Client: What are we starting from?

Consultant: A nanobody against elongation factor 1-beta from a Thermoplasmatales archaeon.

Target: MGKVAIKFKLMPSDVSLNLESIKEQADKIMPHYAKIVKKEISPVAFGLKALFLTVVMPDQSPDEIVEKLEKIEGIESVTVEEVGLI

Starting nanobody: QVQLQESGGGLVQAGGSLRLSCAASGRTSNILAVGWFRQAPGKEREFVAAILWKSGSTKYVDSVKGRFTISRDNSKNTVYLEMNSLKPEDTAVYYCGALALVVLPDGRRVLTIYWGQGTQVTVSS

This is the structural model for those sequences.
């Protein structure tokens, strides 16, 4: 019954995207078995910012969450940055 | 794998103009953004301008706004940097960089930067 903390990195498709509004959408699409425990907007490469989400969930594939996050309007890519047991 | 080839550098008088080109080849469908960076002697490589591959939205460092324009040829995998009103402080090696989504052999999806070899821009007073 282990749980994991997974950090997702969401890259915008447009530099003008309001990443603060994406935080709210991420909560709405999150499956019932997963909980966002941290949301952080930070500079990355190419003059861009990314939204980082730390999610606590069962020790299983993050693929469903990636697929849901990729469907948020304005998000170009979603990658998994870190995985940690808790 | 993405290969980048820069061209268009050279020597120009202050106030002059140059147009840099960056031709991308290989797995270009995985590119998210292409940008220009520059490195003057003794300094770290710094961001200059970027264009997002699908949306075409652009970002510039403040010191080049109004003077430099990044653009993309829609029919080619080529990105341009039009540099106008050049100043001696713009002297540097200019690098093209591509931010790409790569799937590693173990299945992980990572963002990686591919670099060109650079082209020298020298602005004389």
């Amino acid at each position: 019954m282990g749980k994991v903390a997974i950090k997702f990195k969401l890259m915008p498709s447009d530099v003008s995207l309001n990443l603060e509004s994406i935080k709210e959408q991420a909560d709405k699409i999150m499956p019932h078995y997963a909980k966002i425990v941290k949301k952080e907007i930070s500079p990355v490469a190419f003059g861009l910012k990314a939204l980082f989400l730390t999610v606590v969930m069962p020790d299983q594939s993050p693929d469903e969450i990636v697929e849901k996050l990729e469907k948020i309007e304005g998000i170009e890519s979603v990658t998994v940055e870190e995985v940690g047991l808790i | 794998q993405v290969q980048l080839q820069e061209s268009g550098g050279g020597l120009v008088q202050a106030g002059g103009s140059l147009r840099l080109s960056c031709a991308a080849s290989g797995r270009t469908s995985n590119i998210l953004a292409v940008g220009w960076f520059r490195q003057a002697p003794g300094k770290e490589r710094e961001f200059v301008a970027a264009i997002l591959w699908k949306s075409g939205s652009t970002k510039y460092v403040d010191s080049v706004k109004g003077r430099f324009t990044i653009s993309r040829d829609n029919s080619k995998n080529t990105v341009y940097l039009e540099m106008n009103s050049l100043k001696p402080e713009d002297t540097a090696v200019y690098y093209c960089g591509a931010l790409a989504l790569v799937v590693l052999p173990d299945g992980r999806r990572v963002l990686t930067i591919y670099w060109g070899q650079g082209t020298q821009v020298t602005v004389s007073s």

Numbering is sequential along each chain. The structures and effects described here come from a model, and although plausible, none has been measured.

Client: How does the nanobody sit?

Consultant: Its Phe37, Phe47, Ala50, Leu99 and Ile113 gather around the target's Phe46, a loop residue. CDR2 lies along another target loop, Ser13 to Val15, and its Lys54 forms a salt bridge with target Glu76. In CDR3, Leu111 rests on the target's Lys9 and Met11, while Arg109 pairs with Glu70 on a target helix.

Client: What does the first step, Leu52Met in CDR2, do?

Consultant: Predicted affinity rises sharply. Methionine keeps leucine's contacts with the target's Ser13, Val15 and Leu48, dropping only Asp14. Its flexible, unbranched chain may fit better, though the contacts alone don't explain so large a gain. This becomes the baseline.

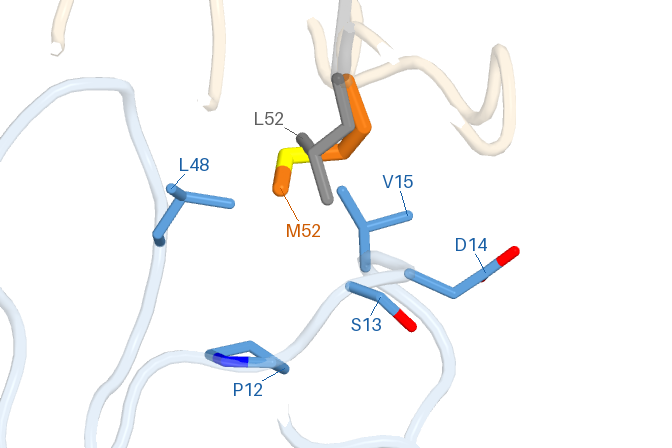
Leu52Met beside target Ser13, Asp14, Val15 and Leu48, with the old side chain gray, the new one orange and the target blue. Each close-up shows one of several predicted models, with close polar atoms joined by dashes; a bond that most other predictions lack is treated as absent in the text.

Client: And Ala33Val with Ile113Thr?

Consultant: The pair is expected to help, and both carry forward. Alanine in CDR1 only grazes the target's Phe46, whereas valine packs against it and Leu48, plausibly filling a hydrophobic gap. Position 113 touches Phe46 either way. This step can't divide the credit.

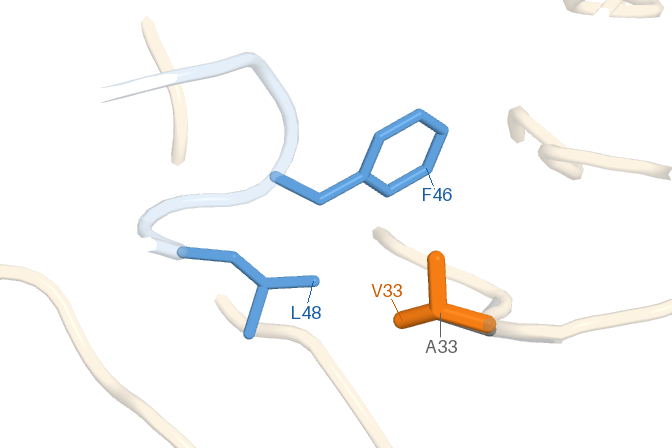
Ala33Val with target Phe46 and Leu48.

Client: What about Arg108Leu and Leu111Asp in CDR3?

Consultant: Predicted affinity holds about level, so the baseline stays. Leu108 finds the target's Val80, where arginine had no stable contact, and the binder's Arg109 gains a backbone hydrogen bond to Val80. Asp111 forms a salt bridge with target Lys9, but leaves Met11 and sits near the like-charged Glu81. Gains and losses may cancel.

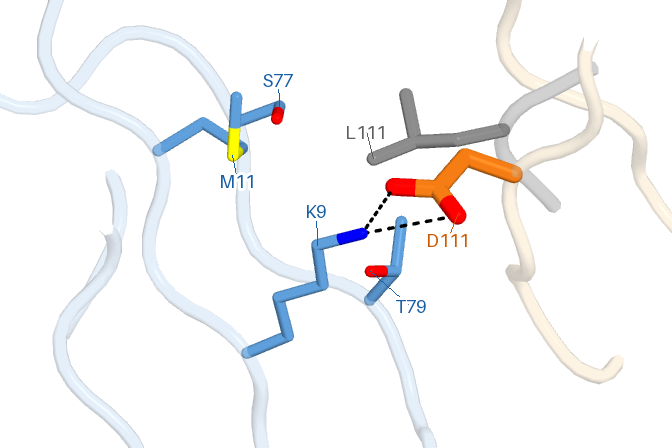
Leu111Asp with target Lys9, Met11, Ser77 and Thr79.

Client: Gly35Pro, in CDR1?

Consultant: It is computed to be strongly unfavorable, and is dropped. Proline packs on the target's Phe46, which glycine hardly reaches, so added contact doesn't explain the result. Proline's rigid ring and missing backbone NH may disturb the nanobody's strand.

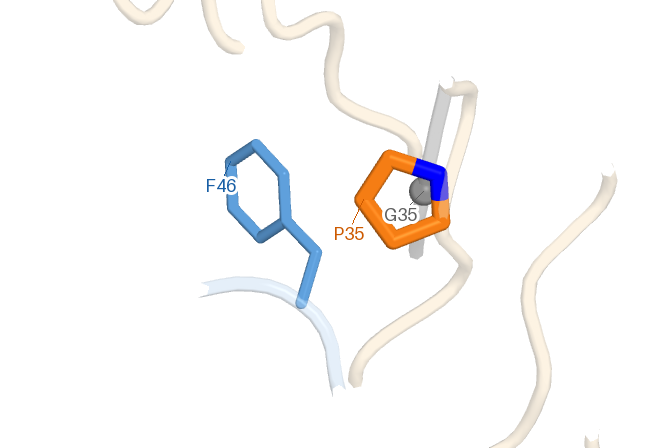
Gly35Pro next to target Phe46.

Client: How do Leu32Tyr and Thr58Val fare?

Consultant: The prediction hardly moves, and neither is kept. Tyrosine retains leucine's contacts with the target's Met11 and Glu76, adds Leu48 and Pro12, and hydrogen-bonds to Pro12's backbone. Position 58 stays peripheral. Possibly offsetting the gains, the binder's Ser57 loses its bond to Asp14, and Leu111 its contact with Lys9.

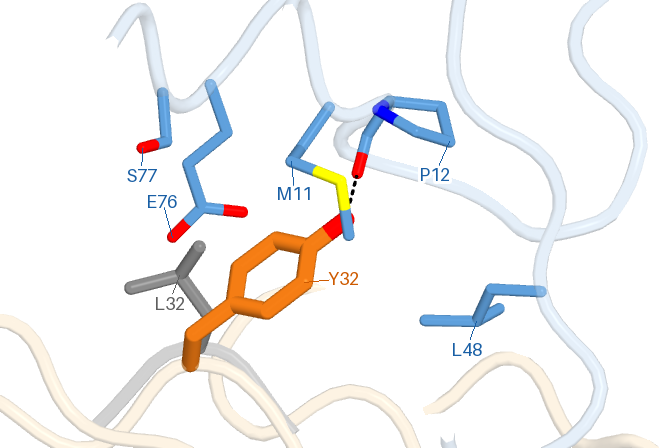
Leu32Tyr among target Met11, Pro12, Leu48, Glu76 and Ser77.

Client: Suppose we combine Leu32Lys, Val33Tyr, Gly35His and Leu101Ala?

Consultant: Predicted affinity falls steeply, and the baseline stands. The model can't place this variant reliably, so its contacts are unknown. Larger residues at 33 and 35 might crowd the target's Phe46, but no single edit can be blamed.

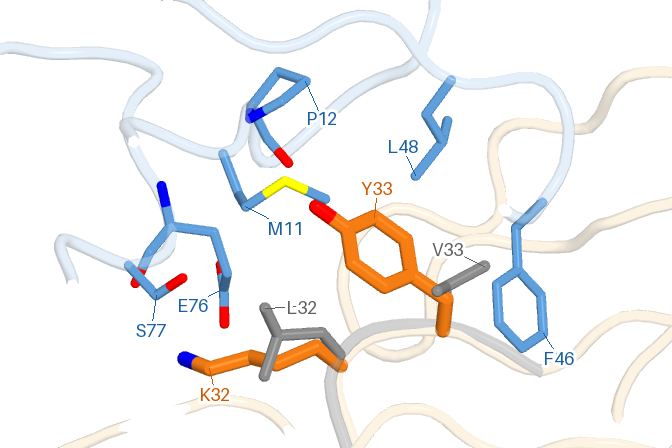
Val33Tyr and Leu32Lys laid onto the baseline's pose, near target Met11, Phe46, Leu48 and Glu76.

Client: What happens with Ser57Arg in CDR2?

Consultant: It is expected to hurt badly, so serine stays. Arginine gains a salt bridge with the target's Asp14 and a hydrogen bond to Ser16. But serine packs on Val15 and hydrogen-bonds to its backbone, and both contacts go. An exposed charge pair seems a poor substitute.

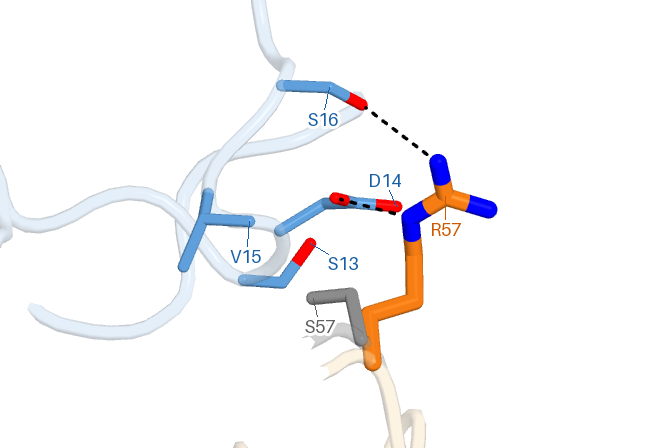
Ser57Arg along target Ser13 to Ser16.

Client: And Ser57Asn?

Consultant: Again predicted affinity falls a long way, and the edit is discarded. Asparagine keeps the hydrogen bond to the target's Asp14, yet loses both Val15 contacts. That shared loss suggests serine's short reach to the backbone is what matters.

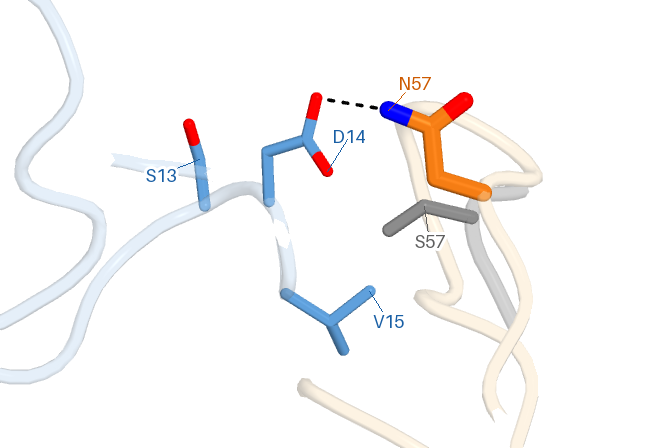
Ser57Asn beside target Ser13, Asp14 and Val15.

Client: What of Ser57Thr, Thr58Ile, Arg109Tyr and Leu111Phe together?

Consultant: The set is computed to be very unfavorable and is left behind. No trustworthy pose emerges. Tyrosine can't reproduce arginine's salt bridge with the target's Glu70, and the contacts with Val15 and Lys9 may also suffer, but the cause is unresolved.

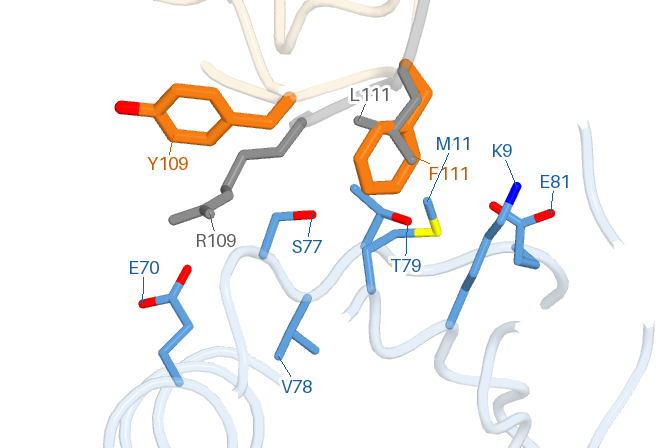
Leu111Phe and Arg109Tyr laid onto the baseline's pose, near target Lys9, Met11, Glu70 and Thr79.

Client: Gly97Ser, at the base of CDR3?

Consultant: It is computed to be roughly neutral, and isn't adopted. Serine packs on the target's Phe46, which glycine only brushes. A small polar group probably offers that ring little.

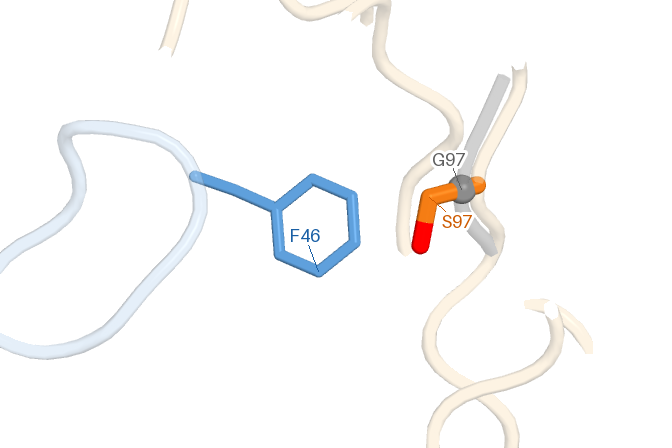
Gly97Ser by target Phe46.

Client: How about Val34Lys with Val110Glu?

Consultant: Predicted affinity falls, so both valines remain. Before and after, these positions only skim the target's Phe46 and Thr79, respectively, and neither new charge finds a target partner. The binder's Leu32 also loses Met11. Position 34 usually faces the nanobody's core, where lysine could be disruptive.

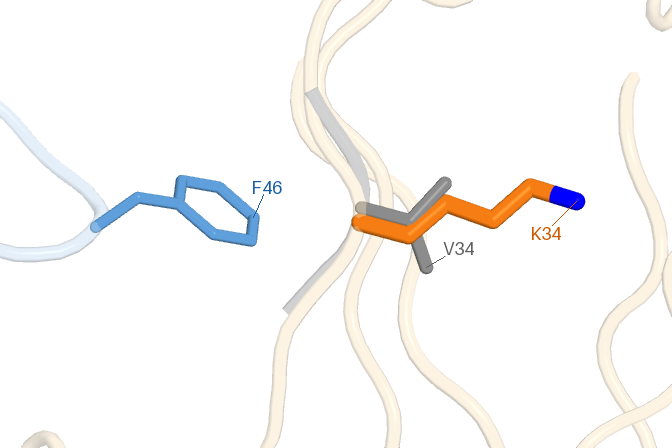
Val34Lys and target Phe46.

Client: Next, Leu32Val, Ala50Ile, Leu101Ser and Arg109Phe?

Consultant: These are expected to hurt considerably, and none is retained. Val32 loses the target's Glu76, and Ser101 stays marginal. Phe109 trades the Glu70 salt bridge for packing on Thr79 and Val80. Ile50 touches Val15 instead of Phe46, while the binder's Phe47 loses Phe46 and Gly47. Loosening that aromatic cluster may contribute.

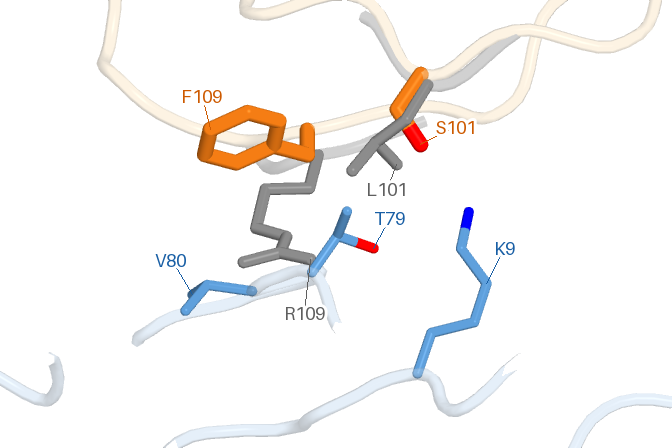
Arg109Phe and Leu101Ser near target Lys9, Thr79 and Val80, with the old binder laid onto the new pose.

Client: And Leu111Val alone?

Consultant: Predicted affinity falls heavily, so leucine stays. Leucine packs on the target's Lys9 and Met11, whereas valine merely grazes Thr79, and the binder's Leu32 loses Met11 too. Valine is probably too short, and has no charge to attract Lys9 instead.

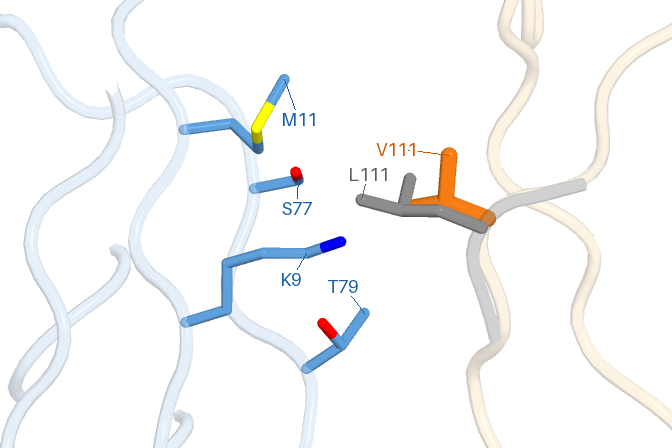
Leu111Val facing target Lys9, Met11, Ser77 and Thr79.

Client: What do Leu32Ile, Ser55Arg, Arg108Leu and Leu111Asp do?

Consultant: They are computed to be favorable and become the baseline. Ile32 shifts from the target's Met11 and Glu76 to Ser77. Arg55 packs on Ser13, giving up serine's hydrogen bonds to that loop. Leu108 and Asp111 again engage Val80 and Lys9, and Arg109's backbone bond to Val80 returns. Those two edits were neutral as a pair, so the gain seems to need Ile32, Arg55 or both, for reasons the contacts leave unclear.

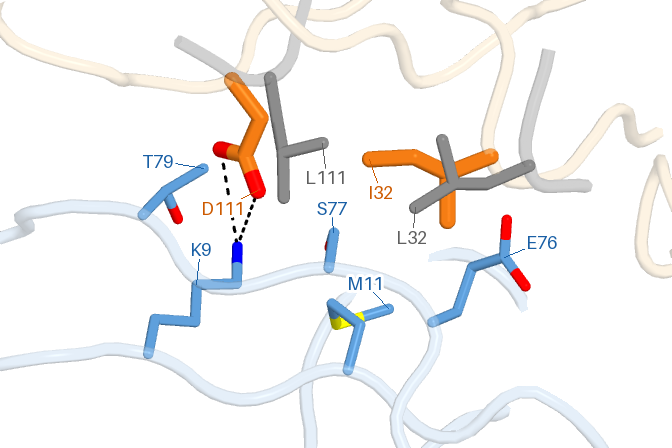
Leu111Asp and Leu32Ile with target Lys9, Met11, Glu76, Ser77 and Thr79.

Client: What if we apply Ile32Leu, Arg55Ser, Asp111Leu and Thr113Ile?

Consultant: These reversions are expected to hurt, so the baseline holds. Contacts with the target's Met11 and hydrogen bonds to Ser13 and Asp14 come back, and position 113 still touches Phe46. However, the Lys9 salt bridge goes, as do both Val80 contacts, even though the binder keeps Leu108. Its packing may depend on how the rest of CDR3 sits.

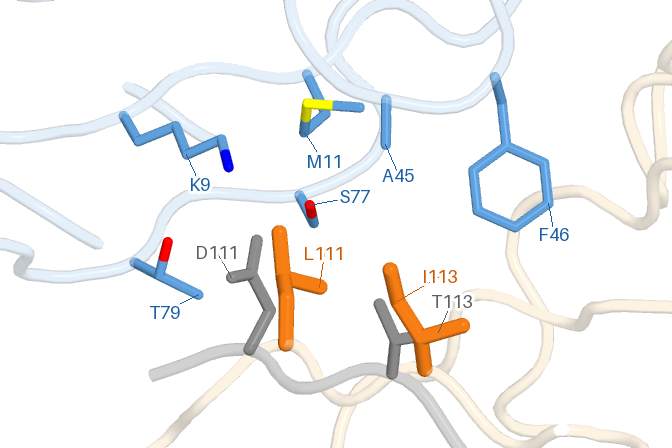
Asp111Leu and Thr113Ile with target Lys9, Met11, Phe46 and Thr79.

Client: And Val33Ile, Gly35Asn, Ala98Leu and Leu99His?

Consultant: A large fall in affinity is predicted, and all are set aside. The model settles on no dependable pose. All four positions border the target's Phe46, so added bulk and polarity may spoil its pocket.

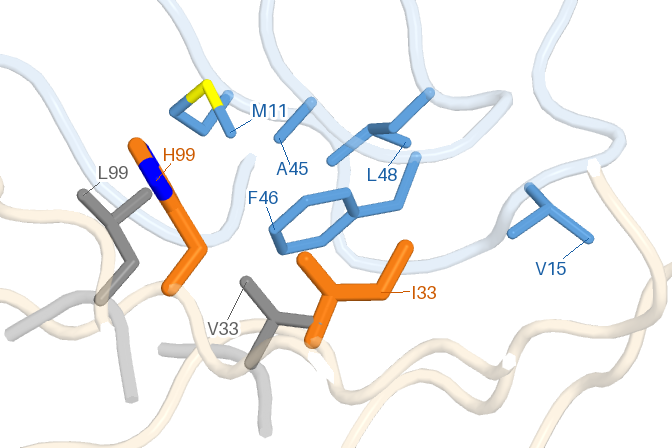
Val33Ile and Leu99His near target Met11, Phe46 and Leu48.

Client: How does Leu99Pro with Leu101Phe come out?

Consultant: It is computed to be highly unfavorable, so both leucines stay. Pro99 still touches the target's Phe46, and Phe101, like leucine, scarcely reaches Thr79. Elsewhere, the binder's Lys54 loses its Glu76 salt bridge and Asp111 its packing on Lys9. Proline may reshape CDR3, though its effect isn't isolated.

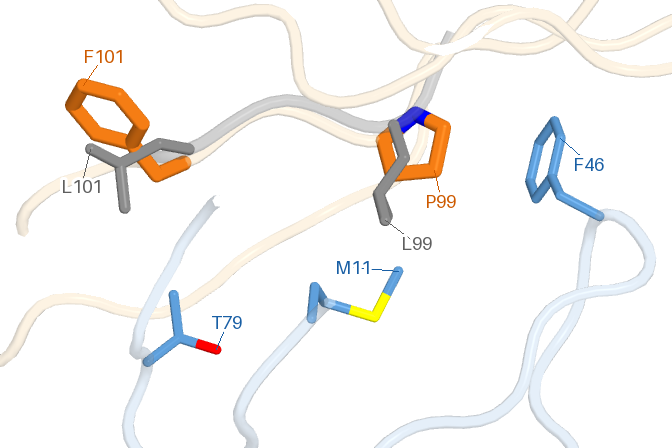
Leu99Pro and Leu101Phe with target Met11, Phe46 and Thr79.

Client: What about Ser57Tyr?

Consultant: Predicted affinity falls, and serine is retained. Tyrosine lies against the target's Ser13 and Asp14 but, like arginine and asparagine, loses Val15 and its backbone bond. The binder's Met52 also leaves Val15, and Lys54 loses its salt bridge.

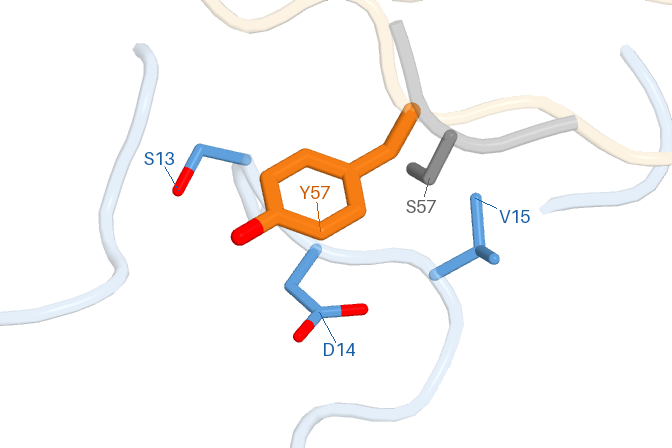
Ser57Tyr against target Ser13, Asp14 and Val15.

Client: Which design comes out best overall?

Consultant: The one carrying Leu32Ile, Ala33Val, Leu52Met, Ser55Arg, Arg108Leu, Leu111Asp and Ile113Thr. Its predicted affinity is far above the start's, and its interface is modelled with confidence.

Final nanobody: QVQLQESGGGLVQAGGSLRLSCAASGRTSNIIVVGWFRQAPGKEREFVAAIMWKRGSTKYVDSVKGRFTISRDNSKNTVYLEMNSLKPEDTAVYYCGALALVVLPDGLRVDTTYWGQGTQVTVSS

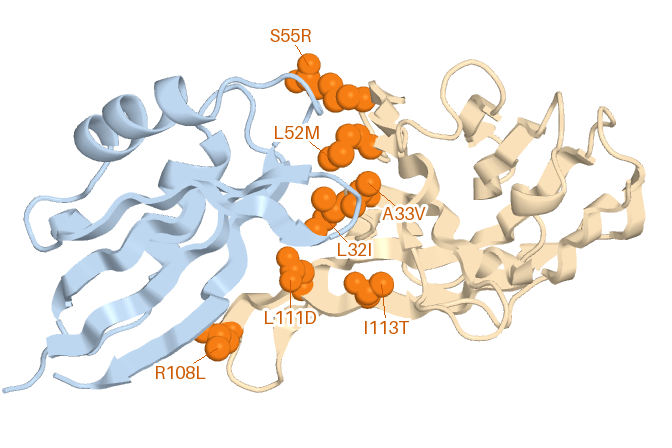
The final complex, target pale blue and binder pale orange, with side chains that differ from the start as orange spheres.

Client: So what does this target want from a binder?

Consultant: The predictions favor a hydrophobic pocket for the target's Phe46, built from the binder's Val33, Phe37, Phe47, Ala50 and Leu99, with Thr113 alongside and glycine kept at 35. Against the target's Ser13 to Val15 loop, they favor flexible methionine at 52 and a small serine at 57 that bonds to Val15's backbone.

Along the target's strands, they favor a residue at 111 that reaches Lys9, whether leucine or aspartate. Aspartate does best in company with Ile32, Arg55 and Leu108, the last covering target Val80. The binder's Lys54 and Arg109 supply positive partners for Glu76 and Glu70, though neither is tested alone.

They argue against proline at 35, valine at 111 and long or bulky residues at 57 and, less certainly, against crowding the Phe46 pocket or adding unpaired charges.